The target is a carrier domain-containing protein from Ruminiclostridium, or possibly one domain of it: MNEEIFQRLQKIFFTRFNIDFKSKSTMDYEKHLLGEDWGLKPRDLLVLFIDIESQFGISISEKEIERGNFSSINNLVRIISTETACKIGCGMR

The starting binder is a nanobody, numbered sequentially rather than by an antibody scheme: QVQLVESGGGLVQPGGSLRLSCAASGITFSDYLMGWYRQAPGKQRELVARSLDDGSTYYADSVKGRFTISRDNDKSTVYLQMNSLKPEDTAVYYCNILIIDMRTGQLVTSWGQGTQVTVSS

The site is mostly helical. Target Pro42, Leu45, Leu46, Val47, Phe49, Ile50 and Phe70 form a hydrophobic patch, bordered by charged Arg43, Glu53 and Glu62. Every structure and binding outcome here is a computed prediction, not a laboratory measurement.

Does the nanobody gain or lose affinity with Leu33 to Pro and Thr57 to Asp? Leu33, in CDR1, rests against target Phe49 and Ile50, while Thr57, in CDR2, grazes target Ile50 and Ser54. Predicted affinity falls sharply, and the starting design remains the current lead. No reliable pose emerges. Proline may distort the backbone, but either substitution could be responsible.

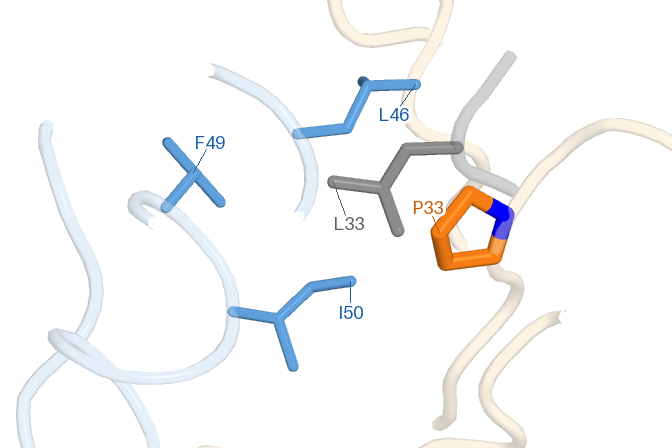
Leu33 to Pro beside target Leu46, Phe49 and Ile50, with the old side chain gray, the new one orange and the target's residues blue. In every panel, a dashed line is a polar contact in that particular model; some don't hold up in repeat predictions, and the text doesn't count them.

Is Asp53 to Gly harmful or helpful, given this CDR2 aspartate's salt bridge with target Arg43? Neither, the prediction suggests, so Asp53 stays. Glycine makes no lasting contact, implying that the bridge adds little overall.

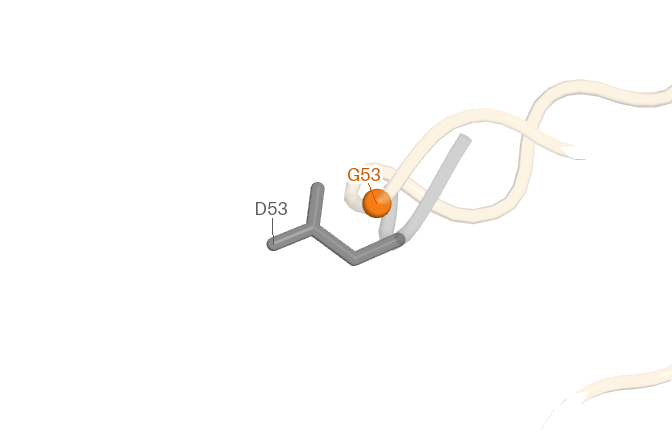
Asp53 to Gly, with the old binder overlaid on the new pose.

Can we make Asp54 to Leu without losing binding, when this CDR2 neighbor also pairs with target Arg43? Yes, predicted binding holds steady, though the substitution is not kept. Leucine finds no steady partner, so this bridge also seems dispensable.

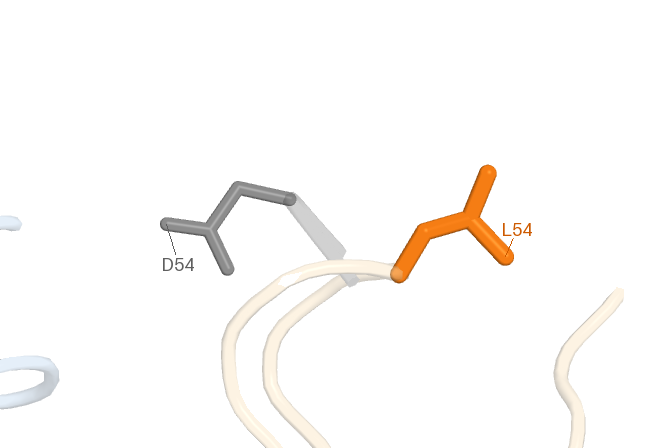
Asp54 to Leu, with the old binder overlaid on the new pose.

Would Ile100 to Val strengthen the grip where CDR3 meets target Pro42, Leu45 and Leu46? Yes, modelled binding strengthens, and this mutant becomes the current lead. Valine keeps the same partners, although binder Asp54 loses its salt bridge. The shorter branched side chain may simply fit more comfortably.

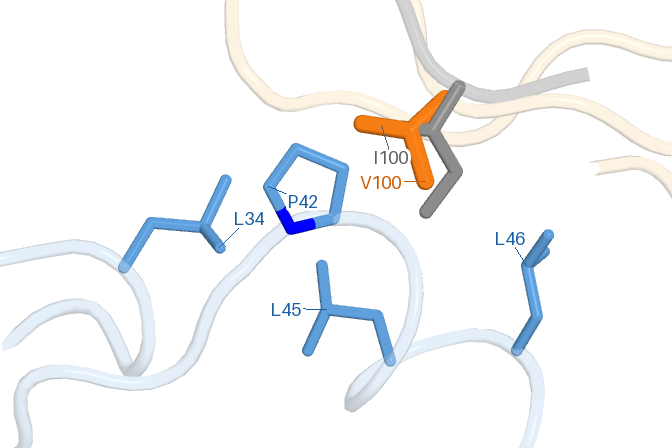
Ile100 to Val among target Leu34, Pro42, Leu45 and Leu46.

Does affinity rise or fall with Leu33 to Ile and Ser56 to Ile? Leu33 now touches target Leu46, Phe49 and Ile50, and Ser56, in CDR2, touches that same Ile50. Predicted affinity rises, and both substitutions carry forward. Ile33 retains its partners, Ile56 adds target Val47, and binder Leu52 reaches target Arg43. Better hydrophobic coverage is a plausible reason, though neither substitution can claim sole credit.

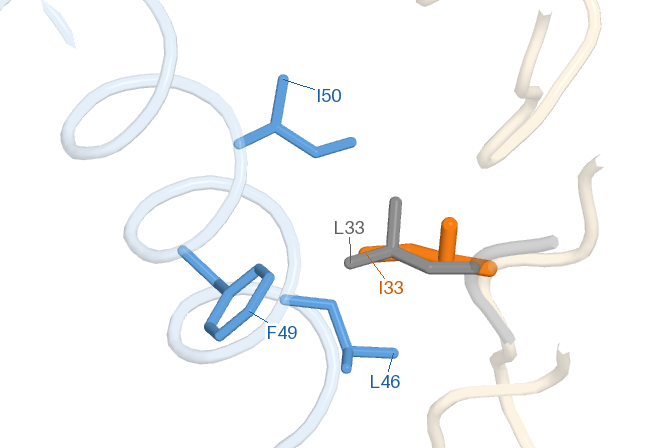
Leu33 to Ile against target Leu46, Phe49 and Ile50.

Is it harmful or helpful to combine Ile33 to Val with Leu52 to Arg? Ile33 covers target Leu46, Phe49 and Ile50, and Leu52, in CDR2, lies against target Arg43, Leu46 and Val47. Harmful, by prediction, so neither is kept. Val33 reaches only target Ile50, Arg52 sits near the like charge of target Arg16, and binder Ile56 loses its contacts. Thinner packing and repulsion may both contribute.

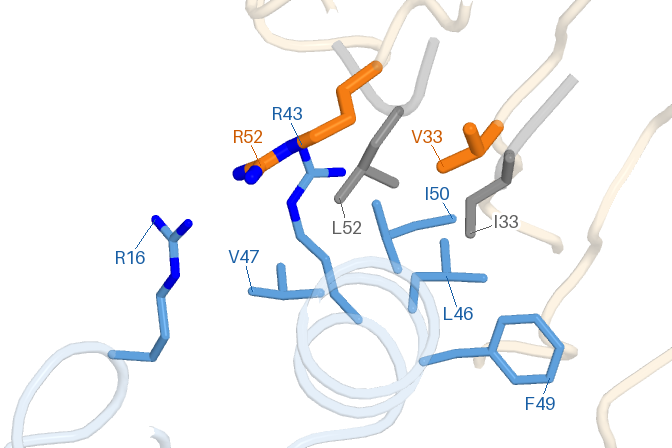
Leu52 to Arg and Ile33 to Val with target Arg16, Arg43, Leu46, Val47, Phe49 and Ile50.

Can we safely combine Asp53 to Tyr and Tyr58 to Met in CDR2 with Met102 to Tyr and Leu107 to Ile in CDR3? On the target, Asp53 pairs with Arg43, Tyr58 meets Ser54, Met102 meets Pro42, and Leu107 meets Phe49 and Phe70. No, predicted binding drops steeply, and the current lead stands. Each new residue finds contacts, but Tyr53 settles on target Arg43 and Val47 while binder Leu52 loses its hold on those and on target Leu46. The ring may crowd Leu52 out, although this mutant cannot isolate the cause.

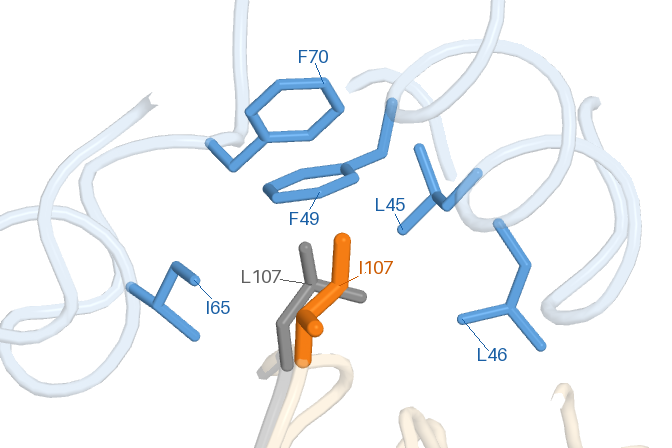
Leu107 to Ile among target Leu45, Leu46, Phe49, Ile65 and Phe70.

Would Tyr32 to Trp tighten the grip, at a CDR1 position that only brushes target Leu46? No, the modelled grip weakens, so Tyr32 stays. Tryptophan makes no better contact, and binder Ile56 and Tyr58 lose packing. Perhaps the larger ring shifts how CDR2 sits.

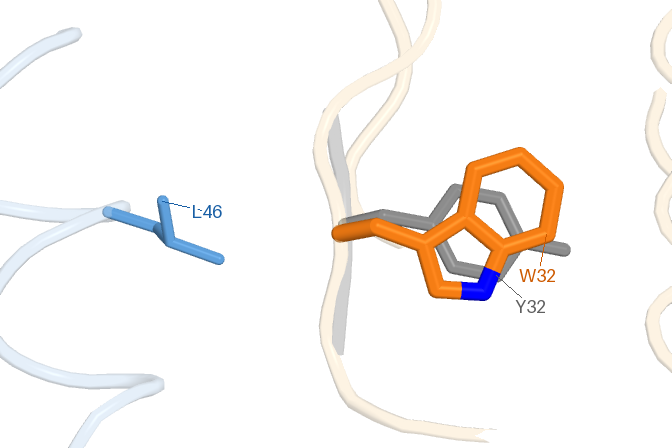
Tyr32 to Trp near target Leu46.

Does Gly105 to Arg gain or lose affinity, where CDR3 skims target His32, Leu34 and Leu45? It gains predicted affinity and joins the current lead. Arg105 lies against target His32 and Leu34, with a backbone hydrogen bond to the histidine. The benefit probably comes from reaching this loop, since no salt bridge appears.

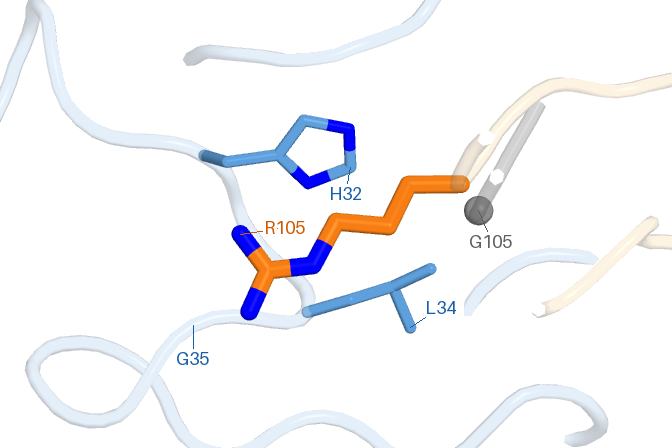
Gly105 to Arg beside target His32, Leu34 and Gly35.

Are Phe29 to Val, Ser30 to Pro, Tyr58 to Thr and Thr109 to Ser harmful or helpful together? The first two, in CDR1, have no stable target contact; Tyr58 touches target Glu53 and Ser54, and Thr109, in CDR3, touches target Glu62. Helpful, the prediction says, and all are kept. Val29 and Pro30 stay unengaged, Thr58 grazes target Ile50, and Ser109 hydrogen-bonds to target Glu62 and Arg93. In the framework, Tyr37 and Arg45 now bond to target Arg93, and Gln44 meets target Met92. Engaging the target's C-terminal end may explain the gain, but credit belongs to the group.

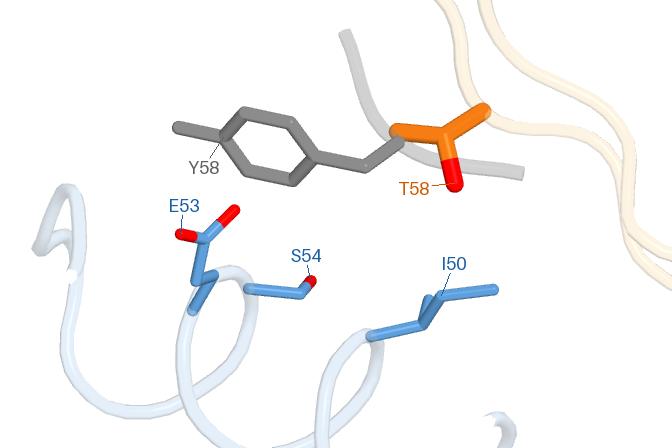
Tyr58 to Thr near target Ile50, Glu53 and Ser54.

Can CDR3 take Ile99 to Leu, Met102 to Leu, Arg103 to Glu and Gln106 to His without losing binding? Ile99 brushes target Leu46, Met102 touches target Pro42, Arg103 has no steady partner, and Gln106 touches target Gly68. Yes, binding is expected to hold, and the current lead is unchanged. These positions keep their contact pattern, which may explain the tolerance, although hydrogen bonds to target Arg93 disappear elsewhere.

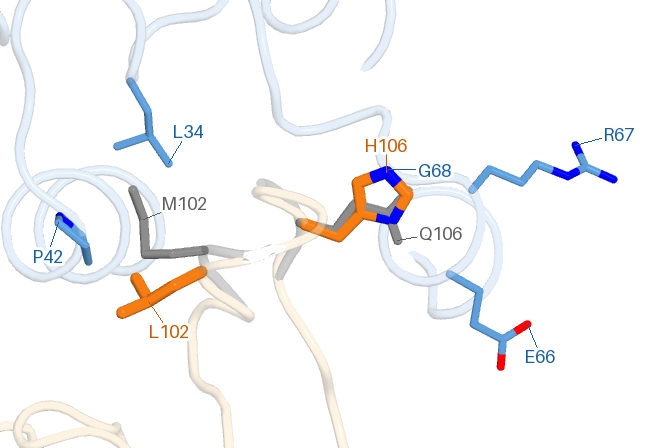
Gln106 to His and Met102 to Leu with target Leu34, Pro42, Glu66, Arg67 and Gly68.

Would Met102 to Leu and Gln106 to His strengthen the grip alongside Asp54 to Glu and Thr58 to Glu? The first pair touch target Pro42 and Gly68, Asp54 is unengaged, and Thr58 skims target Ile50. No, computed binding stays roughly level, and none is kept. Glu58 rests on target Ile50 and hydrogen-bonds to target Ser54, perhaps only repaying the cost of taking its charge away from water.

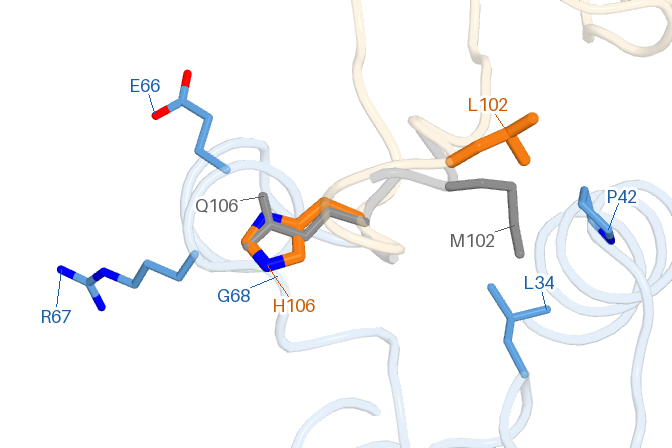
Gln106 to His and Met102 to Leu near target Leu34, Pro42, Glu66, Arg67 and Gly68.

Does Ser109 to Lys gain or lose affinity, given serine's hydrogen bonds to target Glu62 and Arg93? Neither; predicted affinity is conserved, and serine stays. Lysine forms a salt bridge with target Glu62, possibly offsetting the framework's lost contacts with target Met92 and Arg93.

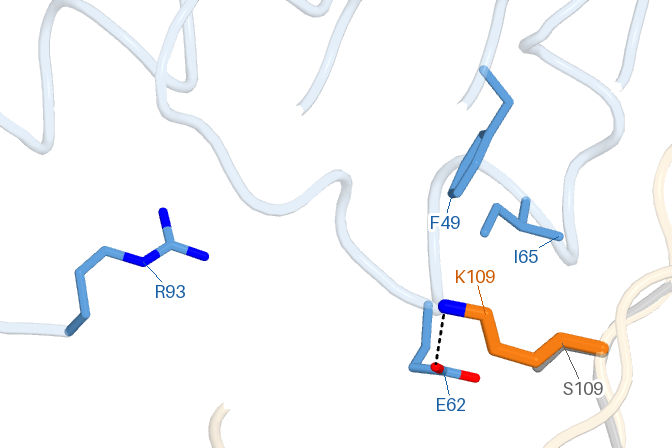
Ser109 to Lys among target Phe49, Glu62, Ile65 and Arg93.

Is a mutant with Asp31 to Phe, Ile56 to Leu, Gln106 to Arg and Leu107 to Phe harmed or helped? Asp31, in CDR1, touches target Arg43; Ile56, target Ile50; Gln106, target Gly68; and Leu107, target Leu45, Phe49 and Phe70. Neither, as modelled, so the current lead remains. Leu56 adds target Val47, Arg106 bonds to the backbone of target Glu66, and Phe107 adds target Leu46. These contacts do not explain the flat result.

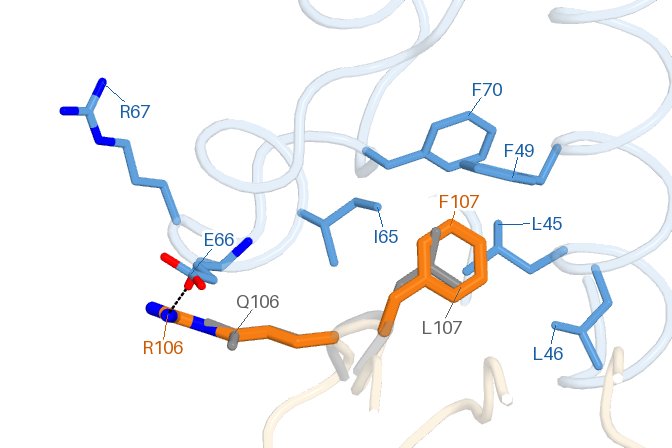
Leu107 to Phe and Gln106 to Arg with target Leu45, Leu46, Phe49, Ile65, Glu66, Arg67 and Phe70.

Can we make Leu107 to Phe alone, against target Leu45, Phe49 and Phe70, without losing binding? No, predicted binding drops, and leucine stays. The ring again adds target Leu46, while framework hydrogen bonds to target Arg93 vanish. Other mutants lose those bonds without penalty, so excess bulk seems likelier, perhaps offset by the accompanying substitutions in the previous mutant.

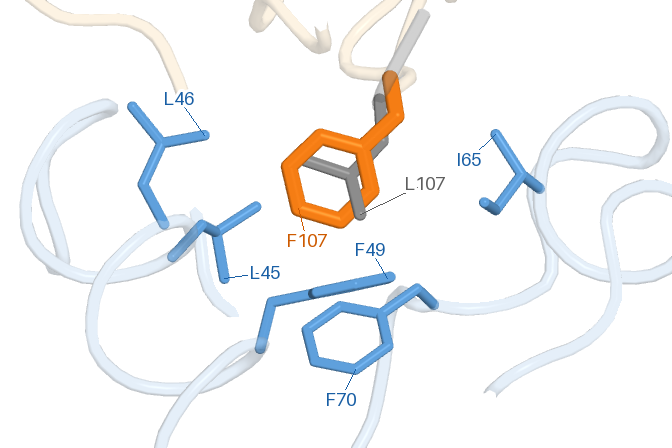
Leu107 to Phe among target Leu45, Leu46, Phe49, Ile65 and Phe70.

Would Gly55 to Ser strengthen the grip, from a CDR2 position without lasting target contact? No, modelled binding stays about where it was, and glycine is retained. Serine finds no partner either, which probably explains why.

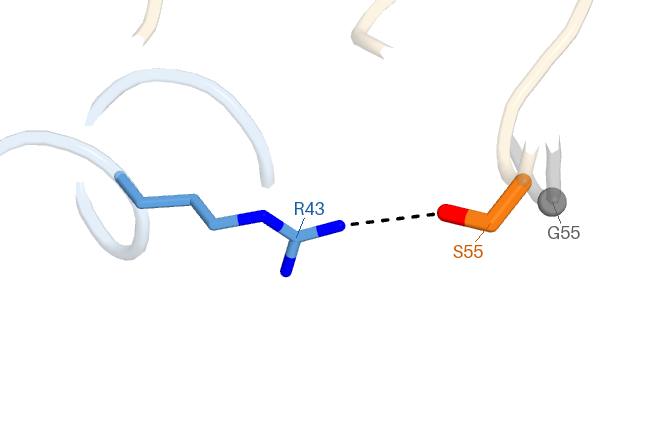
Gly55 to Ser near target Arg43.

The best design therefore carries Phe29 to Val, Ser30 to Pro, Leu33 to Ile, Ser56 to Ile, Tyr58 to Thr, Ile100 to Val, Gly105 to Arg and Thr109 to Ser. It is predicted to bind far better than the start, with a confidently modelled interface: QVQLVESGGGLVQPGGSLRLSCAASGITVPDYIMGWYRQAPGKQRELVARSLDDGITTYADSVKGRFTISRDNDKSTVYLQMNSLKPEDTAVYYCNILIVDMRTRQLVSSWGQGTQVTVSS

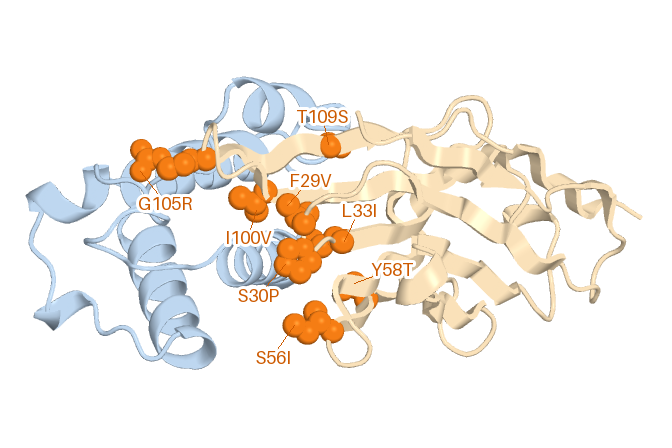
The final complex, with the target pale blue, the binder pale orange and the substituted side chains as orange spheres.

What, then, does this target want? The predictions favor aliphatic side chains over its hydrophobic patch: binder Ile33, Leu52, Ile56, Leu98, Val100 and Leu107. At the edges, they favor Arg105 against target His32 and Leu34, and a design in which small, polar Ser109 meets target Glu62 and Arg93. Binder Arg50 pairs with target Glu53, though its importance is untested, while the salt bridges to target Arg43 appear individually expendable. The predictions discourage tryptophan at binder position 32 and phenylalanine alone at 107. Less certainly, because they come in combinations, they also discourage proline or valine at 33, arginine at 52 and tyrosine at 53.